User: An arginine on a strand of the bacterial REDY-like protein HapK brings positive charge to a site lined largely by helices. I want to follow substitutions in a nanobody directed there.

Target: MPIVRFVFAALKPGVSAADYERFEREVDYVTAARLKTIVSYRTHRITETGAGLSGGPWDYVERIEVTDRAAYEVELALAGKELIDELYEKYLDKSKTVSVWSELVEP

Starting nanobody: QVQLQESGGGSVQAGGSLRLSCVASGSDFSIYNMDWYRQAPGKQRELVAGISSVDITVYGDFVKGRFTISRDNAKNTVYLQMDSLKPEDTAVYYCAAGIFRDPDDIEIYWGHGTQVTVSS

Predicted starting complex, target first:
Amino acid sequence: MPIVRFVFAALKPGVSAADYERFEREVDYVTAARLKTIVSYRTHRITETGAGLSGGPWDYVERIEVTDRAAYEVELALAGKELIDELYEKYLDKSKTVSVWSELVEP
Amino acid sequence: QVQLQESGGGSVQAGGSLRLSCVASGSDFSIYNMDWYRQAPGKQRELVAGISSVDITVYGDFVKGRFTISRDNAKNTVYLQMDSLKPEDTAVYYCAAGIFRDPDDIEIYWGHGTQVTVSS
């Protein structure tokens, strides 16, 4: 059963989207590919929001599919700390980050 | 804040076994994910094994069933049973305690390390 974490994130004021997206491709995607608990990690730029969410604070949504939530949290807490610290120091506004955990509704 | 102390390292011949222990103090041990990492000279630190606060385990690929992580919350202790040791397992082994809180809050503490040496 696919277990997916969605993370909604906003850039800090003045941060270049191109710079953040380069960091995602060159650092985040590479790091995620080395982790045992991450099946797939991709960042999506929000290009349009539907009615009722216009003017929302987020610029990106990340989709992180994992093998098991508890195992992922073990691995991420230790292997991911430097990366997460750099993201919020340089690129993302941590006060606006929200996340949800989900399970696929199977056909 | 959590203080961690490793023990049980030492020298052993290839094919032998060792059991590492890590005792935690200072905070409620039961809420932390506990890991063992190792670092050989000139190499990057790598995950050996991890066990969550709910006993879900993760192992590095090189382990291949030779090591077993476990925890005893009543004793604030995490263990690494190391069997079928190889010279390649020679490293300083570090205990670490971490907790991840959504969305992206990480708290982590490291032990001082214990040397494991495996001779051929």

Expert: All structures and binding effects here are computed, so they may be mistaken. Numbering runs sequentially along each chain, not by an antibody scheme. Substituted residues are the nanobody's, and the partners they touch are the target's.

User: Phe100 in CDR3 rests against Arg5, Glu73 and Leu76. Does Phe100Leu favour or disfavour binding?

Expert: It is predicted to disfavour binding. No reliable pose emerges; in these surroundings, leucine may cover less than the ring does.

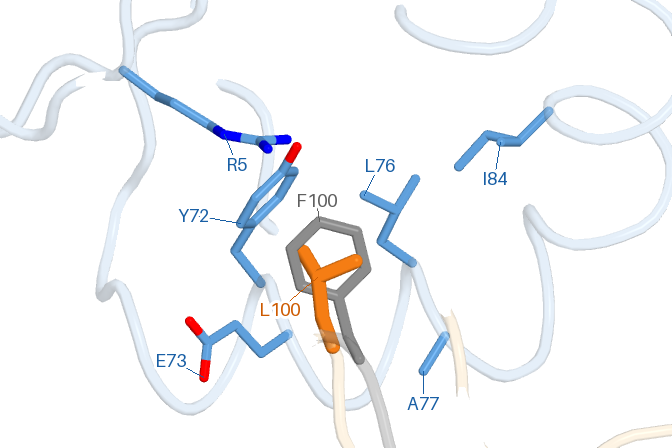
Phe100Leu near Arg5, Glu73 and Leu76, with the old side chain gray, the new one orange and target residues blue. These views use one predicted model apiece and draw its polar contacts as dashes; some don't hold up in repeat predictions, and the text doesn't count them.

User: Tyr59 in CDR2 makes a backbone hydrogen bond to Lys36, while Gly98 in CDR3 has no steady partner. What does Tyr59Arg + Gly98Leu do to the interaction?

Expert: It loosens the modelled interaction, leaving placement uncertain. Added positive charge or a stiffer loop could be responsible.

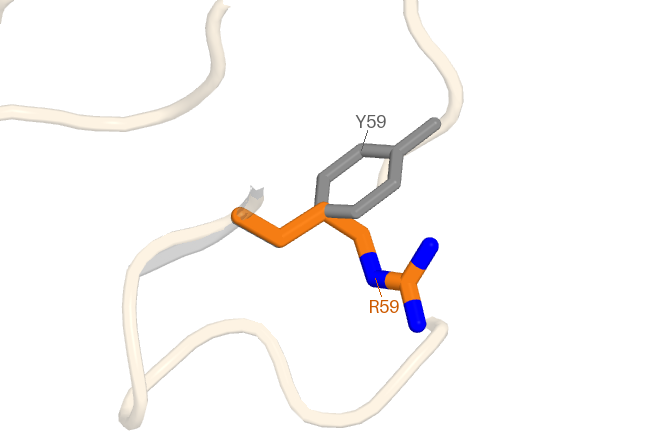
Tyr59Arg overlaid on the earlier pose, with no target residue near enough to draw.

User: Ser52 in CDR2 grazes Ala70 and Val74. What's the verdict on Ser52Ile?

Expert: Unfavourable, with weaker predicted binding and no settled pose. A branched side chain may crowd the helix.

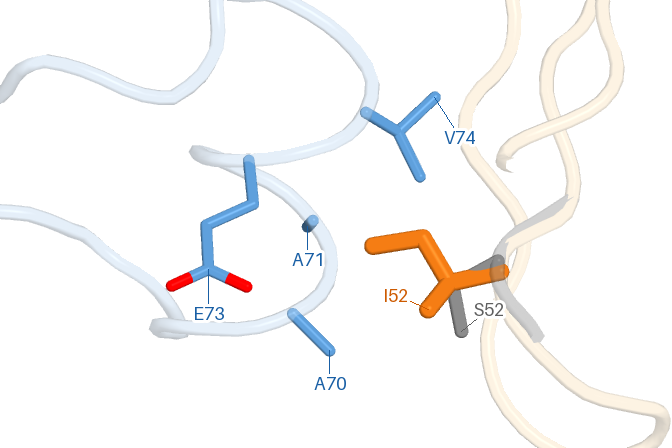
Ser52Ile overlaid on the earlier pose, near Ala70 and Val74.

User: Asn33 in CDR1 lies against Val74. How does Asn33Lys affect binding strength?

Expert: Predicted strength decreases, and the docking is unclear. Lysine is possibly too long for this spot.

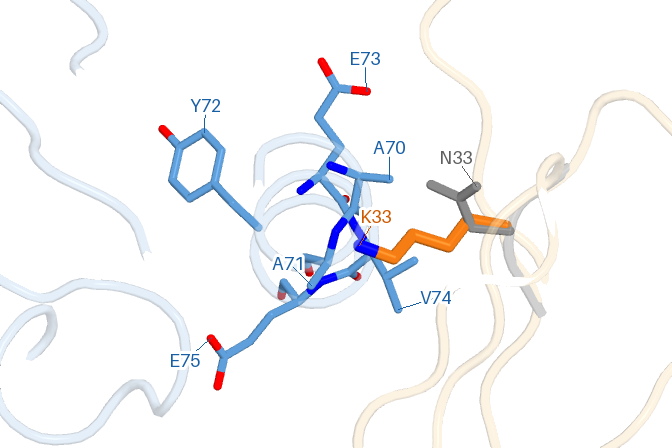
Asn33Lys overlaid on the earlier pose, near Glu73, Val74 and Glu75.

User: Asp102 in CDR3 forms salt bridges with Arg5 and Arg69 and hydrogen bonds with Ser99 and Trp101, though it sits near the like-charged Glu73. Is Asp102Asn a stronger binder than the running best?

Expert: No, it is predicted to be weaker, with no dependable pose. Asparagine keeps the shape but removes a charge that probably suits the arginines.

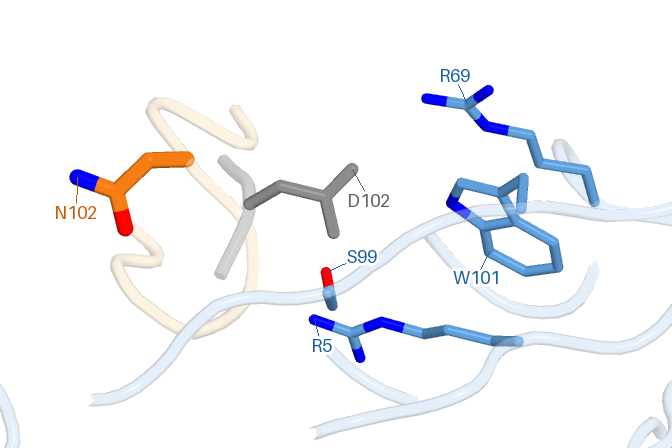
Asp102Asn beside Arg5, Arg69, Ser99 and Trp101.

User: Asn33 touches Val74, and Ile106 in CDR3 touches Ala77 and Lys81. Does Asn33Phe + Ile106Val improve binding?

Expert: No, computed binding worsens and the fit is unresolved. The ring may crowd Val74, or valine may lose reach.

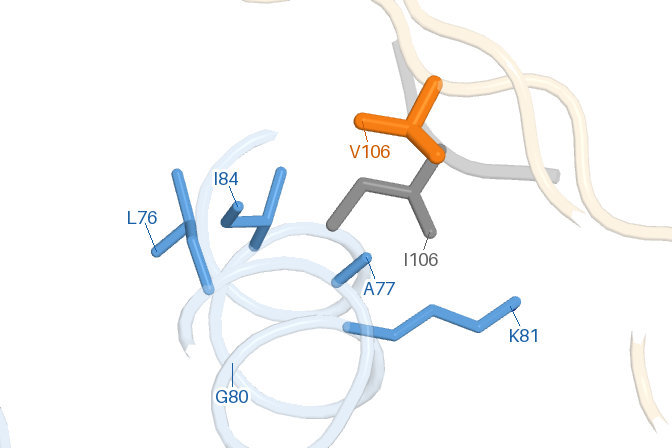
Ile106Val near Ala77, Lys81 and Ile84.

User: Ile56 in CDR2 covers Ala70 and Ala71. Comment on whether Ile56Asn favours binding.

Expert: The prediction disfavours it and offers no trustworthy pose. A polar amide is probably a poor partner for alanine methyl groups.

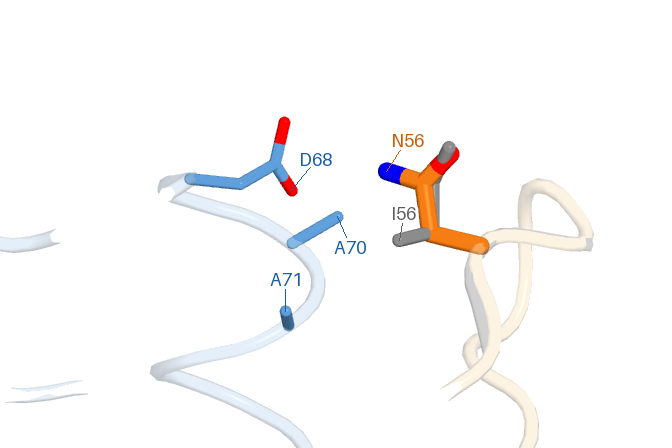
Ile56Asn overlaid on the earlier pose, near Asp68, Ala70 and Ala71.

User: Gly50 in CDR2 just brushes Val74. Say what Gly50Phe does to the interaction.

Expert: It is expected to loosen it. The nanobody finds no clear position, perhaps because there is no room for a ring.

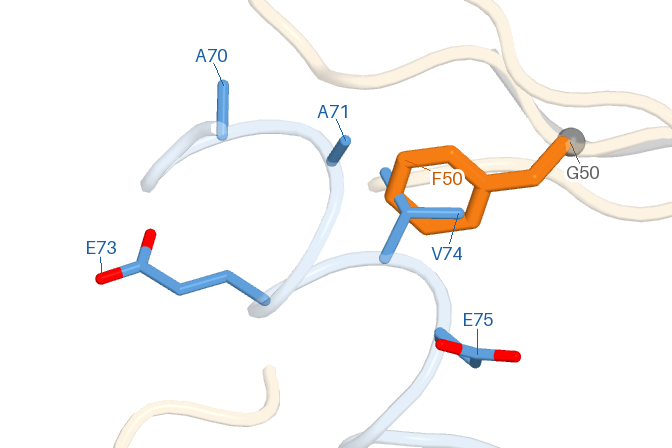
Gly50Phe overlaid on the earlier pose, near Ala71, Val74 and Glu75.

User: Ser52 skims Ala70 and Val74; Phe100 meets Arg5, Glu73 and Leu76. What's the verdict on Ser52Leu + Phe100Pro?

Expert: Unfavourable: modelled binding weakens, without a firm pose. Bulk at 52 and proline's backbone constraint are both suspects.

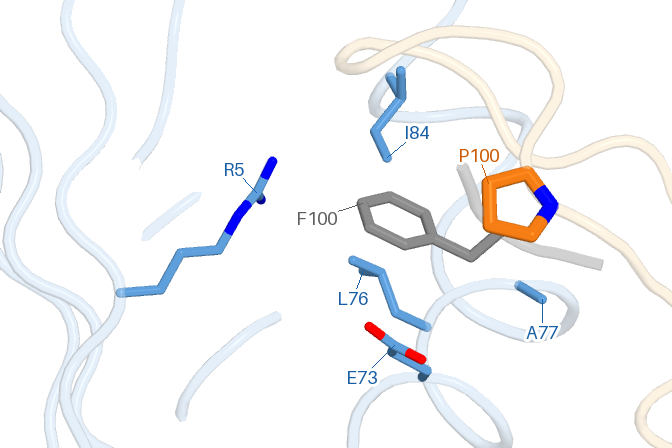
Phe100Pro overlaid on the earlier pose, near Arg5, Glu73 and Leu76.

User: Asn33 and Ser52 border Val74, and Ile106 lies on Ala77 and Lys81. Identify the impact of Asn33Tyr + Ser52Leu + Ile106Tyr.

Expert: Predicted binding strength decreases, and placement is doubtful. Each substitution adds bulk, so any could cause crowding.

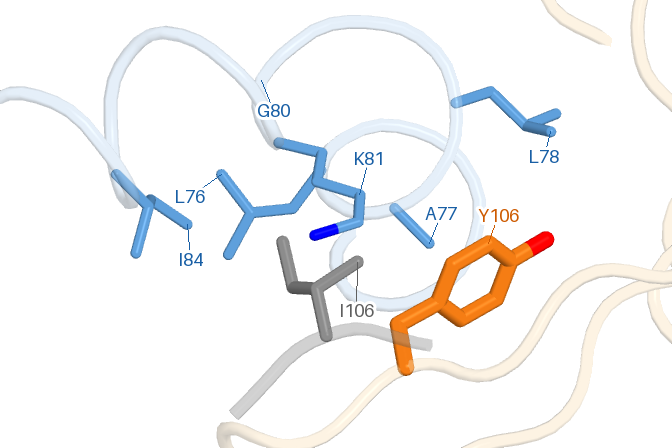
Ile106Tyr near Ala77, Lys81 and Ile84.

User: Asp35 in CDR1 contacts Leu78, and Ile56 contacts Ala70 and Ala71. Does Asp35Glu + Ile56Val bind more strongly than the running best?

Expert: Yes, it is predicted to, and it becomes the running best. Glu35 lies against Val74, and Val56 keeps both alanines. The nanobody's Val58 also reaches Val74, while its Pro103 loses a backbone hydrogen bond to Arg5. Closer packing around Val74 may explain the gain, but neither substitution can be credited alone.

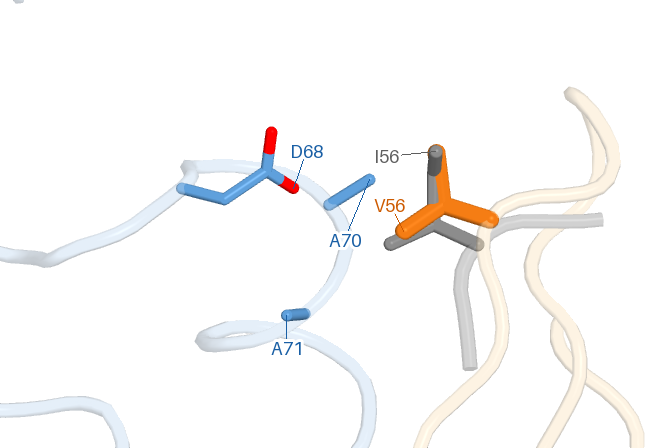
Ile56Val beside Asp68, Ala70 and Ala71.

User: In CDR3, Phe100 touches Arg5, Glu73 and Leu76, Asp102 pairs with Arg5, Arg69 and Ser99, and Pro103 rests on Thr97 and Val98. Does Phe100Tyr + Asp102Asn + Pro103Ala improve binding?

Expert: No, predicted binding is much worse, with no credible pose. Asp102Asn is already unfavourable alone, and losing proline may additionally slacken the loop.

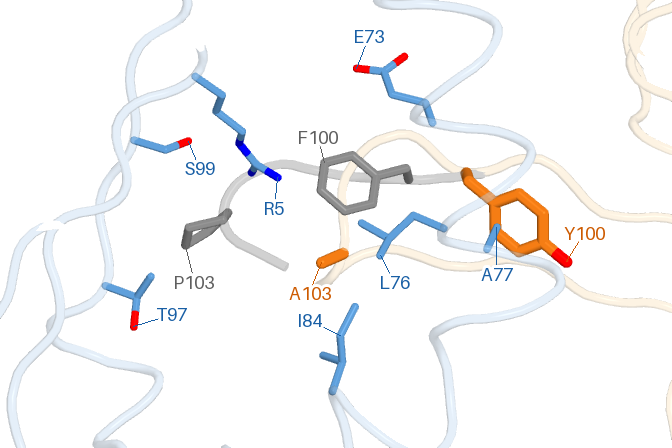
Phe100Tyr and Pro103Ala near Arg5, Glu73, Leu76 and Thr97.

User: Glu35 meets Val74, Phe100 meets Arg5, Glu73 and Leu76, and Pro103 meets Thr97 and Val98. Does Glu35Asp + Phe100Leu + Pro103Gly favour or disfavour binding?

Expert: It strongly disfavours binding in the prediction, and the docking is indeterminate. Glycine could make CDR3 too flexible, though the other substitutions may contribute.

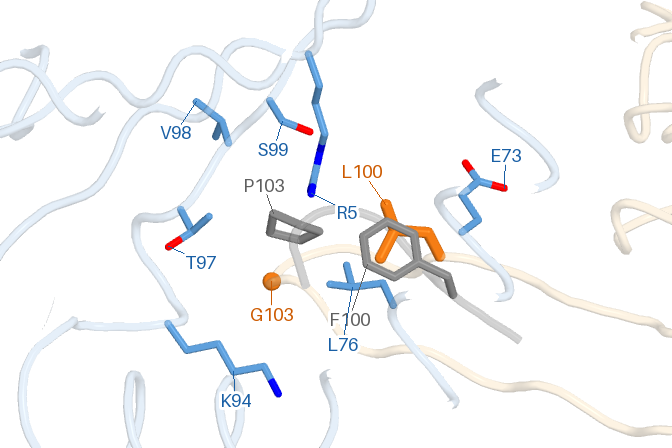
Phe100Leu and Pro103Gly near Arg5, Leu76, Thr97 and Val98.

User: Asp104 in CDR3 forms a salt bridge with Arg5 and both hydrogen-bonds to and leans on Tyr88. What does Asp104Leu do to the interaction?

Expert: It tightens the modelled interaction and is carried forward. Leu104 nestles against Ile84 and Thr97, with a backbone hydrogen bond to Tyr88. The nanobody gains hydrogen bonds from Tyr37 to the Leu78 backbone and, through backbone, between Pro103 and both Arg5 and Ser99. Its Phe100 leaves Arg5 and its Asp102 leaves Ser99. Nonpolar packing and a reseated loop apparently offset the lost salt bridge.

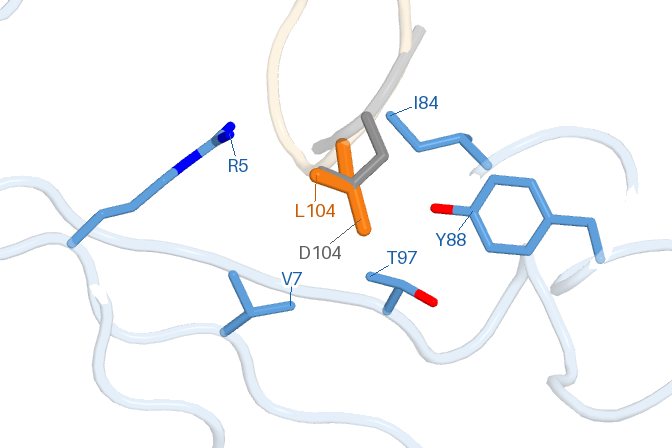
Asp104Leu among Arg5, Ile84, Tyr88 and Thr97.

User: Now Phe100 touches Glu73 and Leu76, Asp102 scarcely reaches Arg5, and Leu104 contacts Ile84, Thr97 and Tyr88. What's the verdict on Phe100Leu + Asp102Glu + Leu104Asp?

Expert: Favourable: predicted binding improves, making this the running best. Leu100 keeps Glu73, Glu102 hydrogen-bonds to Ser99, and Asp104 recovers its Arg5 salt bridge and Tyr88 contacts. Phe100Leu alone is unfavourable in the starting design, and Leu104Asp undoes a gain, so these positions probably depend on one another.

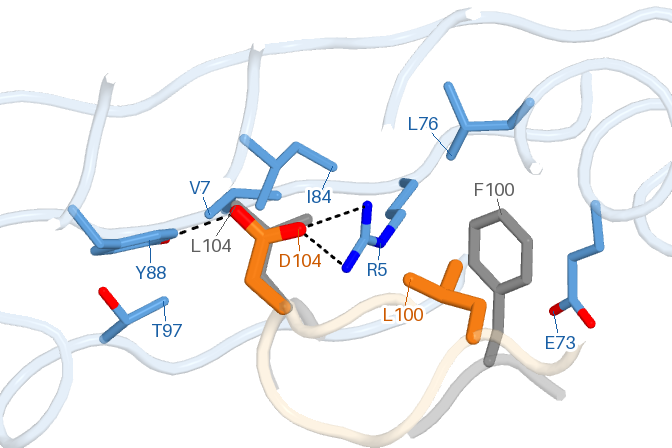
Leu104Asp and Phe100Leu near Arg5, Glu73 and Tyr88.

User: Asn33 touches Val74 and Gly50 grazes it; Pro103 sits on Thr97, with backbone hydrogen bonds to Arg5 and Ser99. How does Asn33Leu + Gly50Arg + Pro103Asn affect binding strength?

Expert: Computed strength falls sharply, and no convincing pose remains. Crowding at Val74 and a less rigid CDR3 are plausible but inseparable causes.

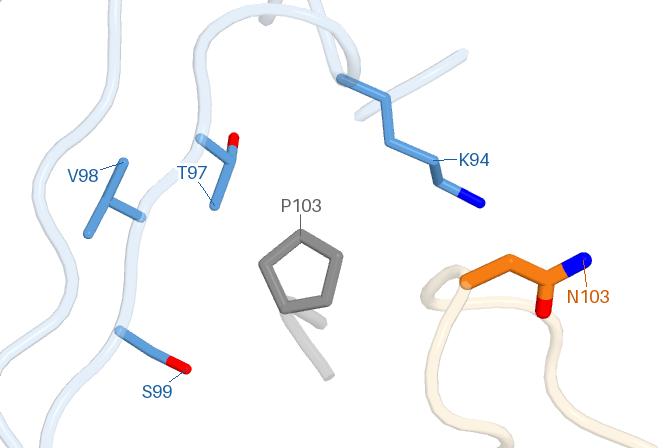
Pro103Asn overlaid on the earlier pose, near Thr97, Val98 and Ser99.

User: Tyr59 still has its backbone hydrogen bond to Lys36. Is Tyr59His stronger than the running best?

Expert: No, predicted binding is about equivalent, so the running best stands. His59 keeps that bond, presumably because it doesn't need the tyrosine ring.

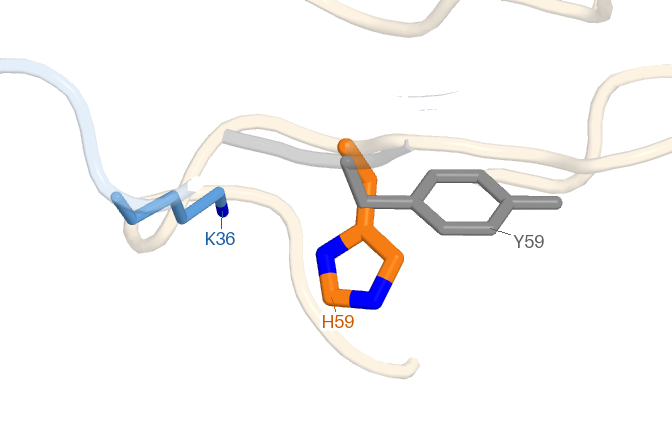
Tyr59His beside Lys36.

User: Which design is best overall, and what does this target want?

Expert: The best carries Asp35Glu + Ile56Val + Phe100Leu + Asp102Glu. Its predicted binding is far better than the start's, with moderate confidence in the interface.

Final nanobody: QVQLQESGGGSVQAGGSLRLSCVASGSDFSIYNMEWYRQAPGKQRELVAGISSVDVTVYGDFVKGRFTISRDNAKNTVYLQMDSLKPEDTAVYYCAAGILREPDDIEIYWGHGTQVTVSS

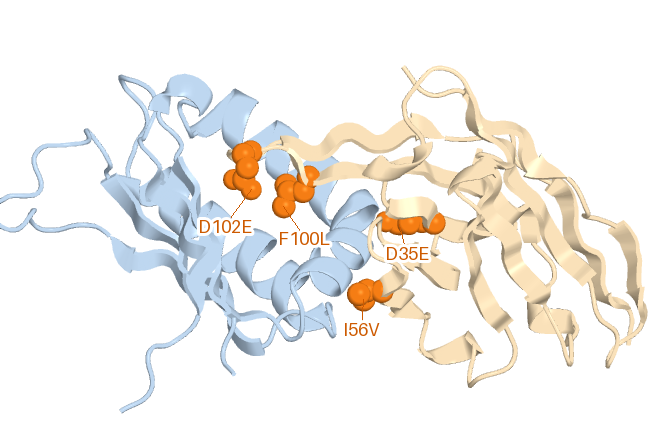
The final complex, with the target pale blue, the nanobody pale orange and side chains differing from the start as orange spheres.

The predictions favour close packing along the target's helices. Nanobody Val56 and Val58 supply nonpolar cover around Ala70 and Ala71, Asn33 and Glu35 meet Val74, framework Tyr37, Arg45 and Trp110 surround Leu78, and Ile106 and Ile108 lie along Ala77 and Lys81.

In CDR3, they favour an acid at 102, proline at 103 and, alongside Leu100 and Glu102, aspartate at 104 facing Arg5 and Tyr88. Leucine at 104 also suits the loop containing Phe100 and Asp102. Nanobody Asp61 and Asp105 pair with the target's Lys36 and Lys94, although neither they nor the framework contacts are varied here.

They argue against larger side chains at 33, 50 and 52 and against asparagine at 56 or 102. Replacing Pro103 also looks risky: every such variant fares much worse, though always with other substitutions present.